Student: The target is a bacterial YdhG-like domain-containing protein: MQNVNFSSVGEFLDYLPDNERKIVEILRHIVQDSIPDVKEKLSYNVPYFSRYYRICFIWPAAVPWGKVKLNGVQLGFCNGYLLQDEDDYLEKGNRKQVYSKTFHSVKEIDEALIRSFIYEAVAVDEALHQEKRKTKS

The starting nanobody is: QVQLQESGGGLVQAGGSLRLSCAASGSNFKSYFMGWYRQAPGKLRELVAAILADGDEMYADSVKGRFTISRDNAKNTVYLQMNSLKAEDTAVYYCNALAFVGGKFGFYWGQGTQVTVSS

Structure prediction before any mutation:
């Protein structure tokens, strides 16, 4: 994997192989439609989405993640450990806080289920923001 | 601990309406994320609607324009107004709260209320 440096989300998308770009574009639409007042910013050469704090990110295999071998496109939840995942849908890997789901094709994307996790992540983000405001007062 | 009690479920004809209520115990209700989930037989539980502490509302695509969530902080109650009901809305509906209680972040669930939509 070569080191890359994107200056825009458009550059990031143009870099991707067609199969990964299609998955990324669908996931981006779902995330942007689901999060009120969402902000999108490249971090580590991939799009991160925030409201008060970072909520989730989309990481295609084509963009290097150190020496981690990726296959497909990850939708990652920055505070995934706080989400309700009674059926173990999300993948933990070696991360304590970040949980994710990897997609290998467009047809693996269950939009209703993904939106449900995103809405929970928005609720976690607001709850953390509210709790931080209490501790400062 | 947060205790949640749903009410307002029942049998209704397609095209009809129901209003679900969820009474919450505990202090600081106005800071809670409040939500409605549903689960039909053989399906995973899914978020239907949620209302944030700041009053922002979120809806599943399948219910947008038909369902309305609201809260009454004076009564510690969240409501789900369900209009234009369809057979696919048949499910057990669960009230959910996400809150910091005793310095811990937690999810709290009611026991559920059955909604059955007949043709």
């Amino acid at each position: 994997m070569q080191n890359v440096n994107f200056s825009s989300v458009g550059e990031f998308l143009d870099y991707l192989p067609d199969n990964e770009r299609k998955i990324v574009e669908i996931l981006r639409h779902i995330v942007q439609d689901s999060i009120p007042d969402v902000k999108e910013k490249l971090s580590y050469n991939v799009p991160y989405f925030s409201r008060y704090y970072r909520i989730c990110f989309i990481w295609p295999a084509a963009v290097p993640w150190g020496k981690v071998k990726l296959n497909g496109v990850q939708l990652g939840f920055c505070n995934g450990y706080l989400l309700q995942d009674e059926d173990d849908y999300l993948e933990k890997g070696n991360r304590k806080q970040v949980y994710s789901k990897t997609f290998h094709s467009v047809k693996e994307i269950d939009e209703a289920l993904i939106r449900s996790f995103i809405y929970e992540a928005v609720a976690v983000d607001e709850a953390l923001h509210q709790e931080k405001r209490k501790t400062k007062s | 601990q947060v205790q949640l009690q749903e009410s307002g479920g029942g049998l209704v004809q397609a095209g009809g309406s129901l209003r679900l209520s969820c009474a919450a115990s505990g202090s600081n209700f106005k800071s809670y994320f409040m939500g409605w989930y549903r689960q039909a037989p053989g399906k995973l539980r899914e978020l239907v609607a949620a209302i944030l502490a700041d009053g922002d509302e979120m809806y599943a695509d399948s219910v947008k324009g038909r369902f309305t969530i609201s809260r009454d902080n004076a009564k510690n109650t969240v409501y789900l107004q369900m209009n234009s009901l369809k057979a696919e809305d048949t499910a057990v509906y669960y009230c959910n709260a996400l809150a910091f209680v005793g310095g811990k972040f937690g999810f709290y669930w009611g026991q559920g209320t059955q909604v059955t939509v007949s043709s």

Where do they meet?

Tutor: Mainly along the target helix spanning Ser116 to Lys134, flanked by Pro36, Arg51 and the stretch around Gln84. Numbering is sequential along each chain, not an antibody scheme. All structures and binding effects here come from computation, not experiment.

Student: What happens with leucine 52 to tyrosine, alanine 53 to histidine and asparagine 96 to histidine?

Tutor: The mutant is a poorer predicted binder. In the parent sequence, the best design so far, CDR2's Leu52 rests on target Ala123 and Glu126, Ala53 grazes the helix, and Asn96 has no steady partner. The mutant cannot be placed reliably, so crowding is only a guess.

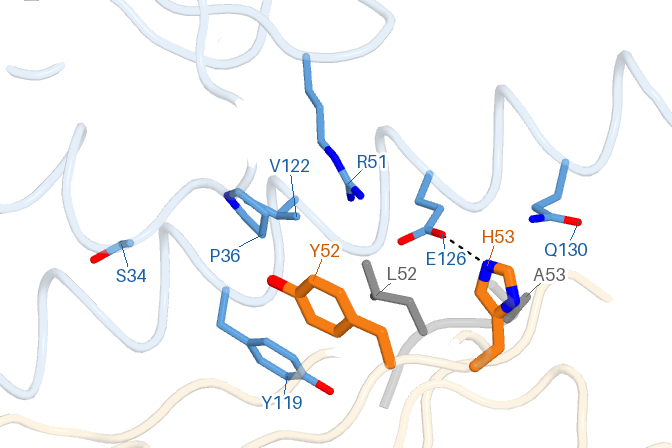
Leucine 52 to tyrosine and alanine 53 to histidine near target Glu126 and Gln130, with old side chains gray, new ones orange and target residues blue. The close-ups each come from a single predicted structure, whose polar contacts are dashed; some don't hold up in repeat predictions, and the text doesn't count them.

Student: And phenylalanine 107 to leucine, in CDR3?

Tutor: It is predicted to impair binding. The ring lies against target Gln84 and Glu120. Leucine yields no dependable pose, perhaps because it lacks that broad, flat face.

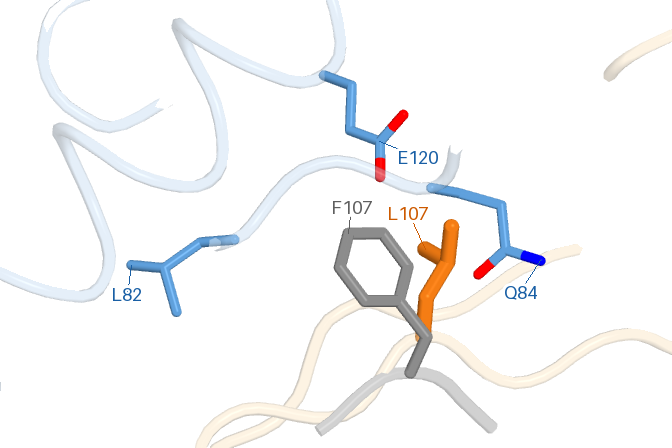
Phenylalanine 107 to leucine beside target Leu82, Gln84 and Glu120.

Student: What about leucine 98 to glutamine, phenylalanine 100 to histidine and phenylalanine 105 to arginine?

Tutor: Together they are predicted to be deleterious. These CDR3 residues cover a largely nonpolar target patch including Leu82, Ala123, Val124 and Leu128. Polar replacements probably suit it badly, though the pose is uncertain and their effects are inseparable.

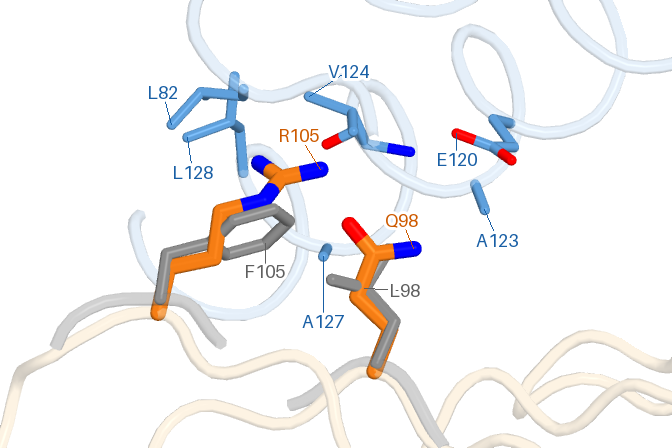
Phenylalanine 105 to arginine and leucine 98 to glutamine, overlaid on the parent's pose near target Leu82, Val124 and Leu128.

Student: Methionine 58 to phenylalanine?

Tutor: That is predicted to be neutral. Both hydrophobic side chains touch target Pro36, Tyr119 and Val122. Methionine stays.

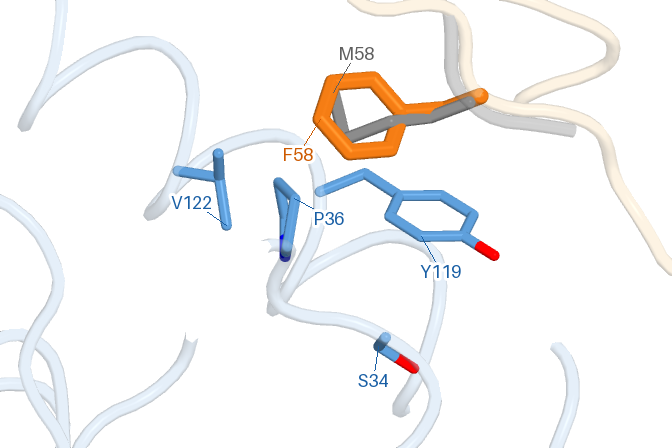
Methionine 58 to phenylalanine among target Pro36, Tyr119 and Val122.

Student: How about phenylalanine 33 to glutamine, leucine 52 to aspartate and phenylalanine 100 to serine?

Tutor: This is a poorer predicted binder. The originals meet target Ala123, Glu126, Leu128 and Glu131. No clear pose emerges, but the mutant loses nonpolar surface and might put a negative charge beside target Glu126.

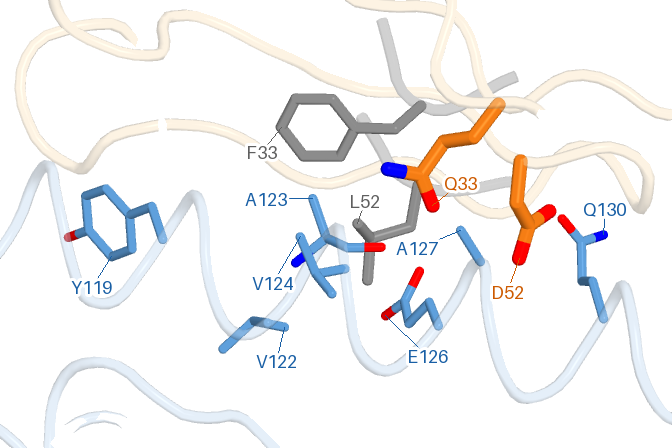
Phenylalanine 33 to glutamine and leucine 52 to aspartate near target Ala123 and Glu126.

Student: And phenylalanine 100 to valine?

Tutor: It is predicted to improve binding greatly. Phenylalanine touches target Leu128 and Glu131; valine keeps only Glu131. The binder's Phe105 shifts from target Val124 onto Leu128, so the smaller neighbor may let that ring settle better. This mutant becomes the parent sequence.

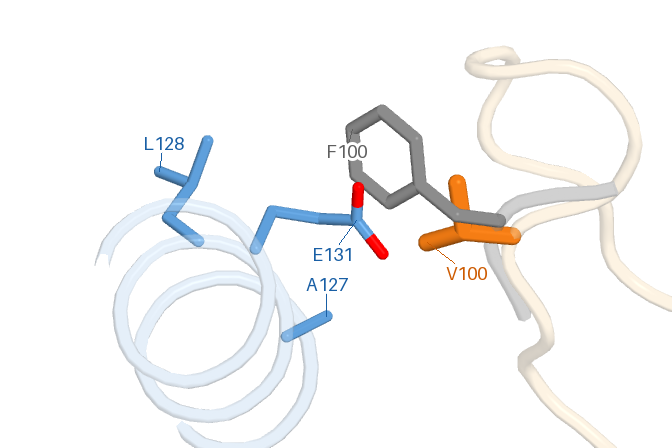
Phenylalanine 100 to valine beside target Ala127, Leu128 and Glu131.

Student: What of leucine 52 to phenylalanine, aspartate 56 to leucine and phenylalanine 107 to valine?

Tutor: The combination is predicted to be strongly deleterious. It enlarges the residue against target Val122, Ala123 and Glu126, removes Asp56's salt bridge to target Arg51, and takes the ring off target Gln84 and Glu120. Without a trustworthy pose, the cause is unresolved.

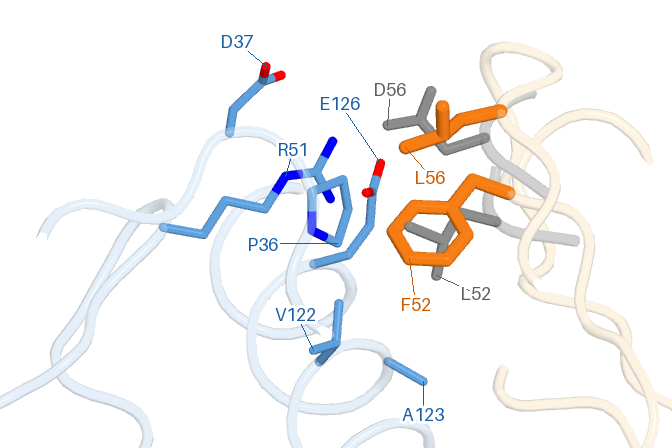
Leucine 52 to phenylalanine and aspartate 56 to leucine near target Pro36, Arg51 and Glu126.

Student: Phenylalanine 105 to threonine?

Tutor: The mutant is a much poorer predicted binder. Phe105 covers target Ala127 and Leu128. Threonine gives no settled pose and is probably too short and polar for that patch.

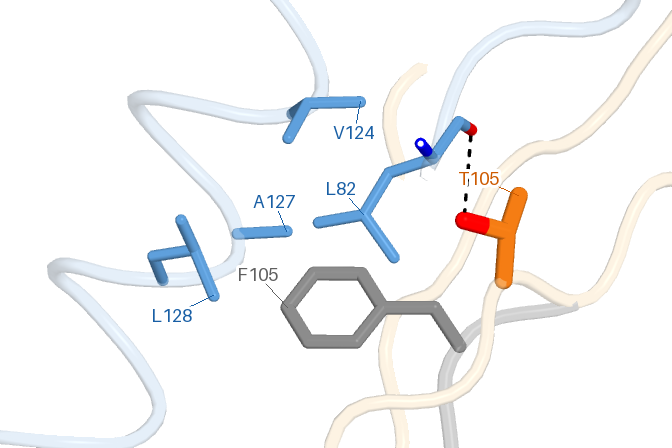
Phenylalanine 105 to threonine near target Leu82, Ala127 and Leu128.

Student: Suppose we combine asparagine 28 to threonine, leucine 52 to valine and leucine 98 to aspartate?

Tutor: That is predicted to impair binding severely. CDR1's Asn28 only brushes target Lys134, whereas both leucines sit against the helix. Burying aspartate against target Ala123 and Val124 could be costly, but the pose is unreliable and no substitution is isolated.

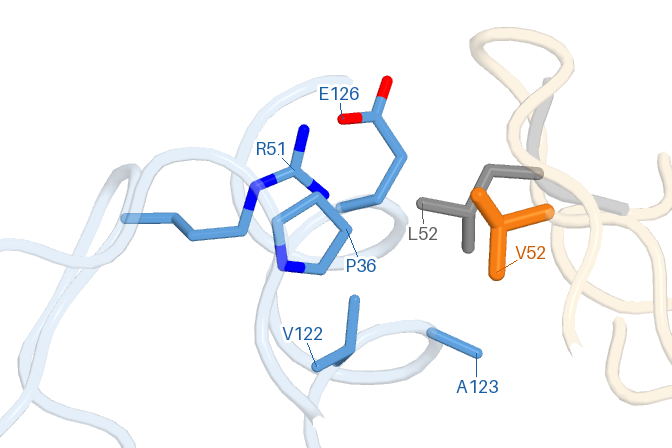
Leucine 52 to valine beside target Val122, Ala123 and Glu126.

Student: And phenylalanine 107 to valine alone?

Tutor: It is predicted to be highly deleterious, with no convincing pose. Like leucine, valine presumably cannot replace the ring against target Gln84 and Glu120. This substitution could by itself explain the earlier triple mutant containing it.

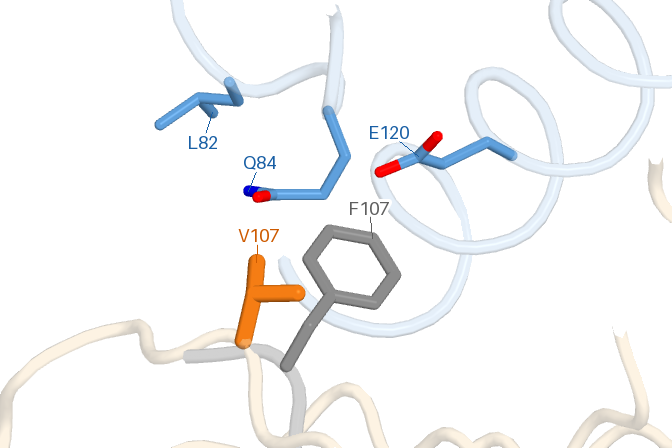
Phenylalanine 107 to valine beside target Leu82, Gln84 and Glu120.

Student: Leucine 52 to tryptophan?

Tutor: This is a far poorer predicted binder. Leucine nestles against target Val122, Ala123 and Glu126. The mutant's placement is uncertain, but the double ring may be too bulky there.

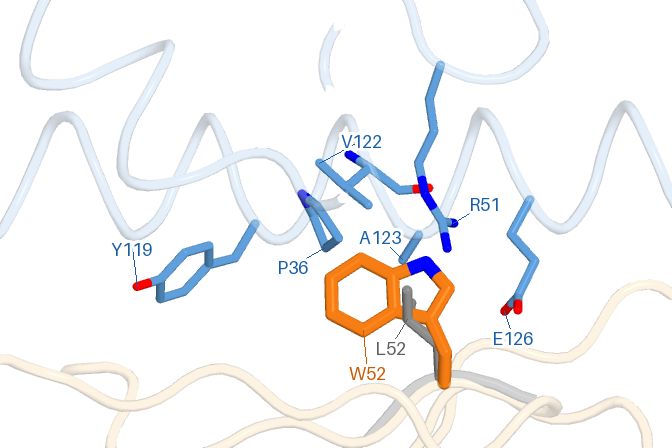
Leucine 52 to tryptophan, overlaid on the parent's pose near target Val122, Ala123 and Glu126.

Student: Phenylalanine 107 to tryptophan?

Tutor: The mutant is a much better predicted binder. Tryptophan keeps the packing against target Gln84 and Glu120 and adds a hydrogen bond to the target's Leu82 backbone. The binder's Asn96 also gains one to Gln84. A broad ring carrying an NH donor seems to suit this partly polar spot, and it joins the parent sequence.

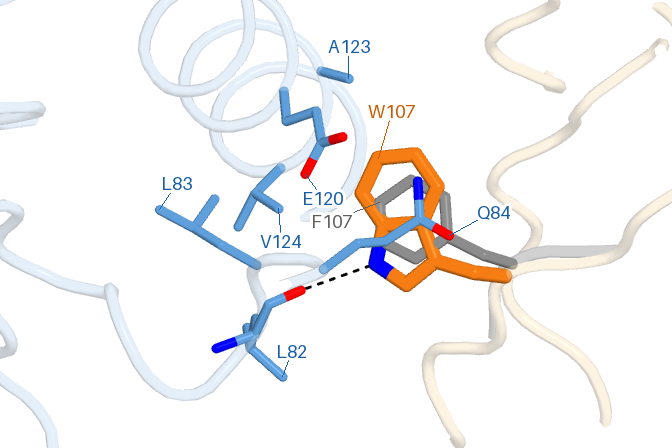
Phenylalanine 107 to tryptophan among target Leu82, Gln84 and Glu120.

Student: Asparagine 28 to glutamine?

Tutor: The substitution is predicted to be neutral. Either amide merely skims target Lys134 at the interface's edge, so asparagine is kept.

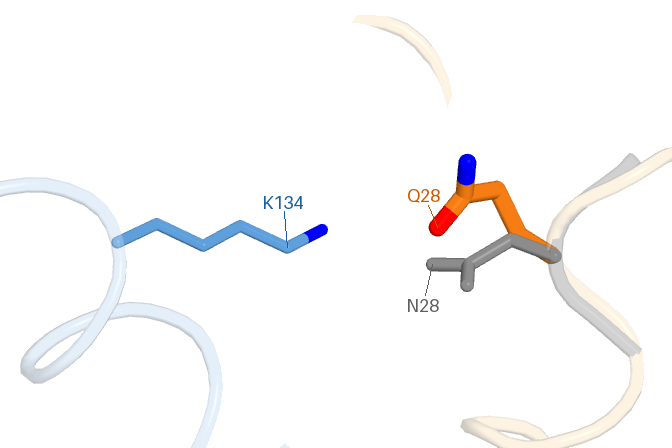
Asparagine 28 to glutamine near target Lys134.

Student: What about leucine 52 to methionine, tyrosine 59 to phenylalanine and leucine 98 to tyrosine?

Tutor: They are predicted to impair binding greatly. Met52 still touches target Val122 and Glu126, Phe59 retains the backbone hydrogen bond to target Tyr119, and Tyr98 adds target Ala127 to Ala123 and Val124. The binder's Phe105 leaves target Leu82, but new contacts form elsewhere, so the contacts do not readily explain the drop.

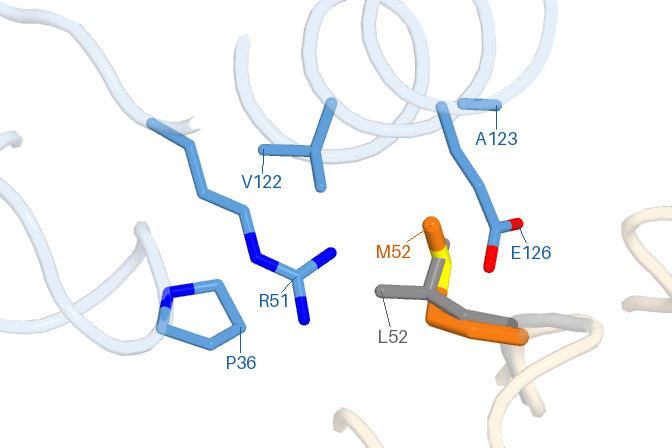
Leucine 52 to methionine beside target Val122, Ala123 and Glu126.

Student: Alanine 53 to tyrosine?

Tutor: It is predicted to be deleterious. Alanine's backbone hydrogen bonds to target Glu126. Tyrosine instead leans on Glu126 and Gln130, while the binder's Leu52 loses its packing and Asp54 its backbone hydrogen bond with Glu126. The ring may displace CDR2, a cost that new helix contacts from the binder's Tyr32 apparently cannot repay.

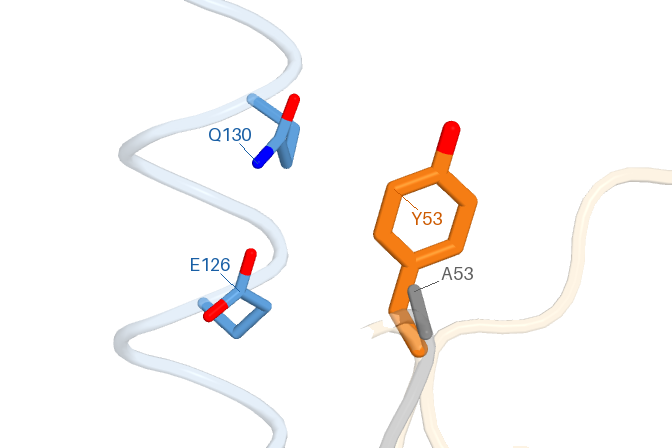
Alanine 53 to tyrosine beside target Glu126 and Gln130.

Student: And aspartate 54 to glutamate, aspartate 56 to isoleucine and methionine 58 to phenylalanine?

Tutor: Together they are predicted to be beneficial, and all are carried forward. The longer Glu54 keeps the salt bridge to target Arg51 and adds a hydrogen bond to target Tyr52. Ile56 gives up its Arg51 salt bridge but stays on target Pro36 and removes a negative charge near target Asp37. Phe58 touches target Pro36, Tyr119 and Val122, where methionine in this parent reaches only Tyr119. It was neutral alone in the starting sequence, and no single substitution can be credited here.

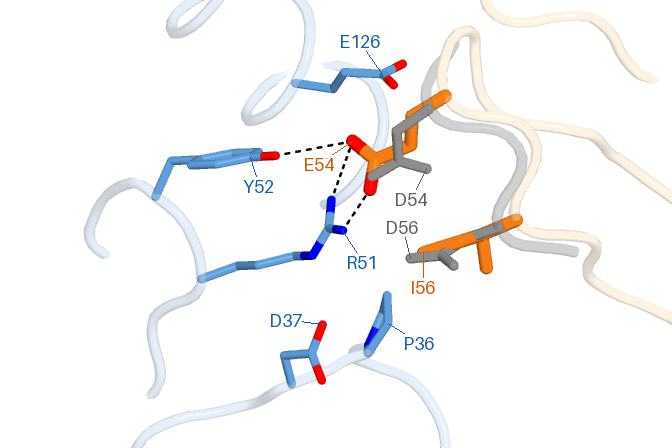
Aspartate 54 to glutamate and aspartate 56 to isoleucine near target Pro36, Asp37, Arg51 and Tyr52.

Student: Which design is best overall?

Tutor: That last mutant, a far better predicted binder than the start, with a confidently modelled interface. It carries Glu54, Ile56, Phe58, Val100 and Trp107: QVQLQESGGGLVQAGGSLRLSCAASGSNFKSYFMGWYRQAPGKLRELVAAILAEGIEFYADSVKGRFTISRDNAKNTVYLQMNSLKAEDTAVYYCNALAVVGGKFGWYWGQGTQVTVSS

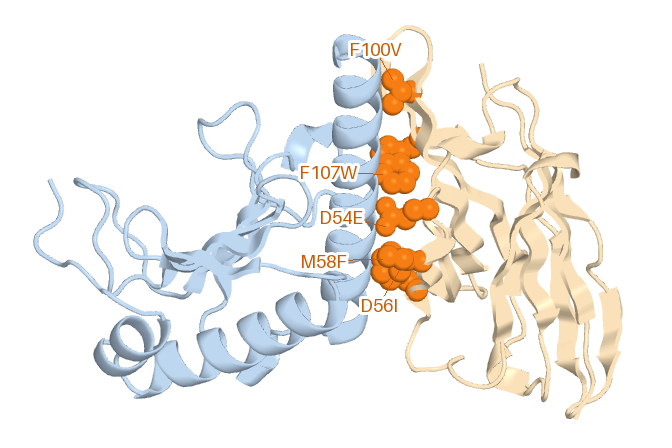
The final complex, with the target pale blue, the binder pale orange and side chains that differ from the start as orange spheres.

Student: So what does this target want from a binder?

Tutor: The predictions favor nonpolar cover along its helix from binder Phe33, Leu52, Leu98 and Phe105, with a compact valine at 100. They favor tryptophan at 107, packing against target Gln84 and Glu120 and hydrogen bonding to the Leu82 backbone. In CDR2 they favor, as a set, glutamate at 54 facing target Arg51 and hydrophobic residues at 56 and 58 over target Pro36. The framework's Tyr37, Arg45 and Trp109 supply polar links to target Glu120, Glu86 and Gln84, though these are untested.

The predictions disfavor bulky rings at 52 and 53, aliphatic residues at 107 and a small polar residue at 105. Charges against the helix's nonpolar patch also look unfavorable, although that evidence comes only from combined substitutions.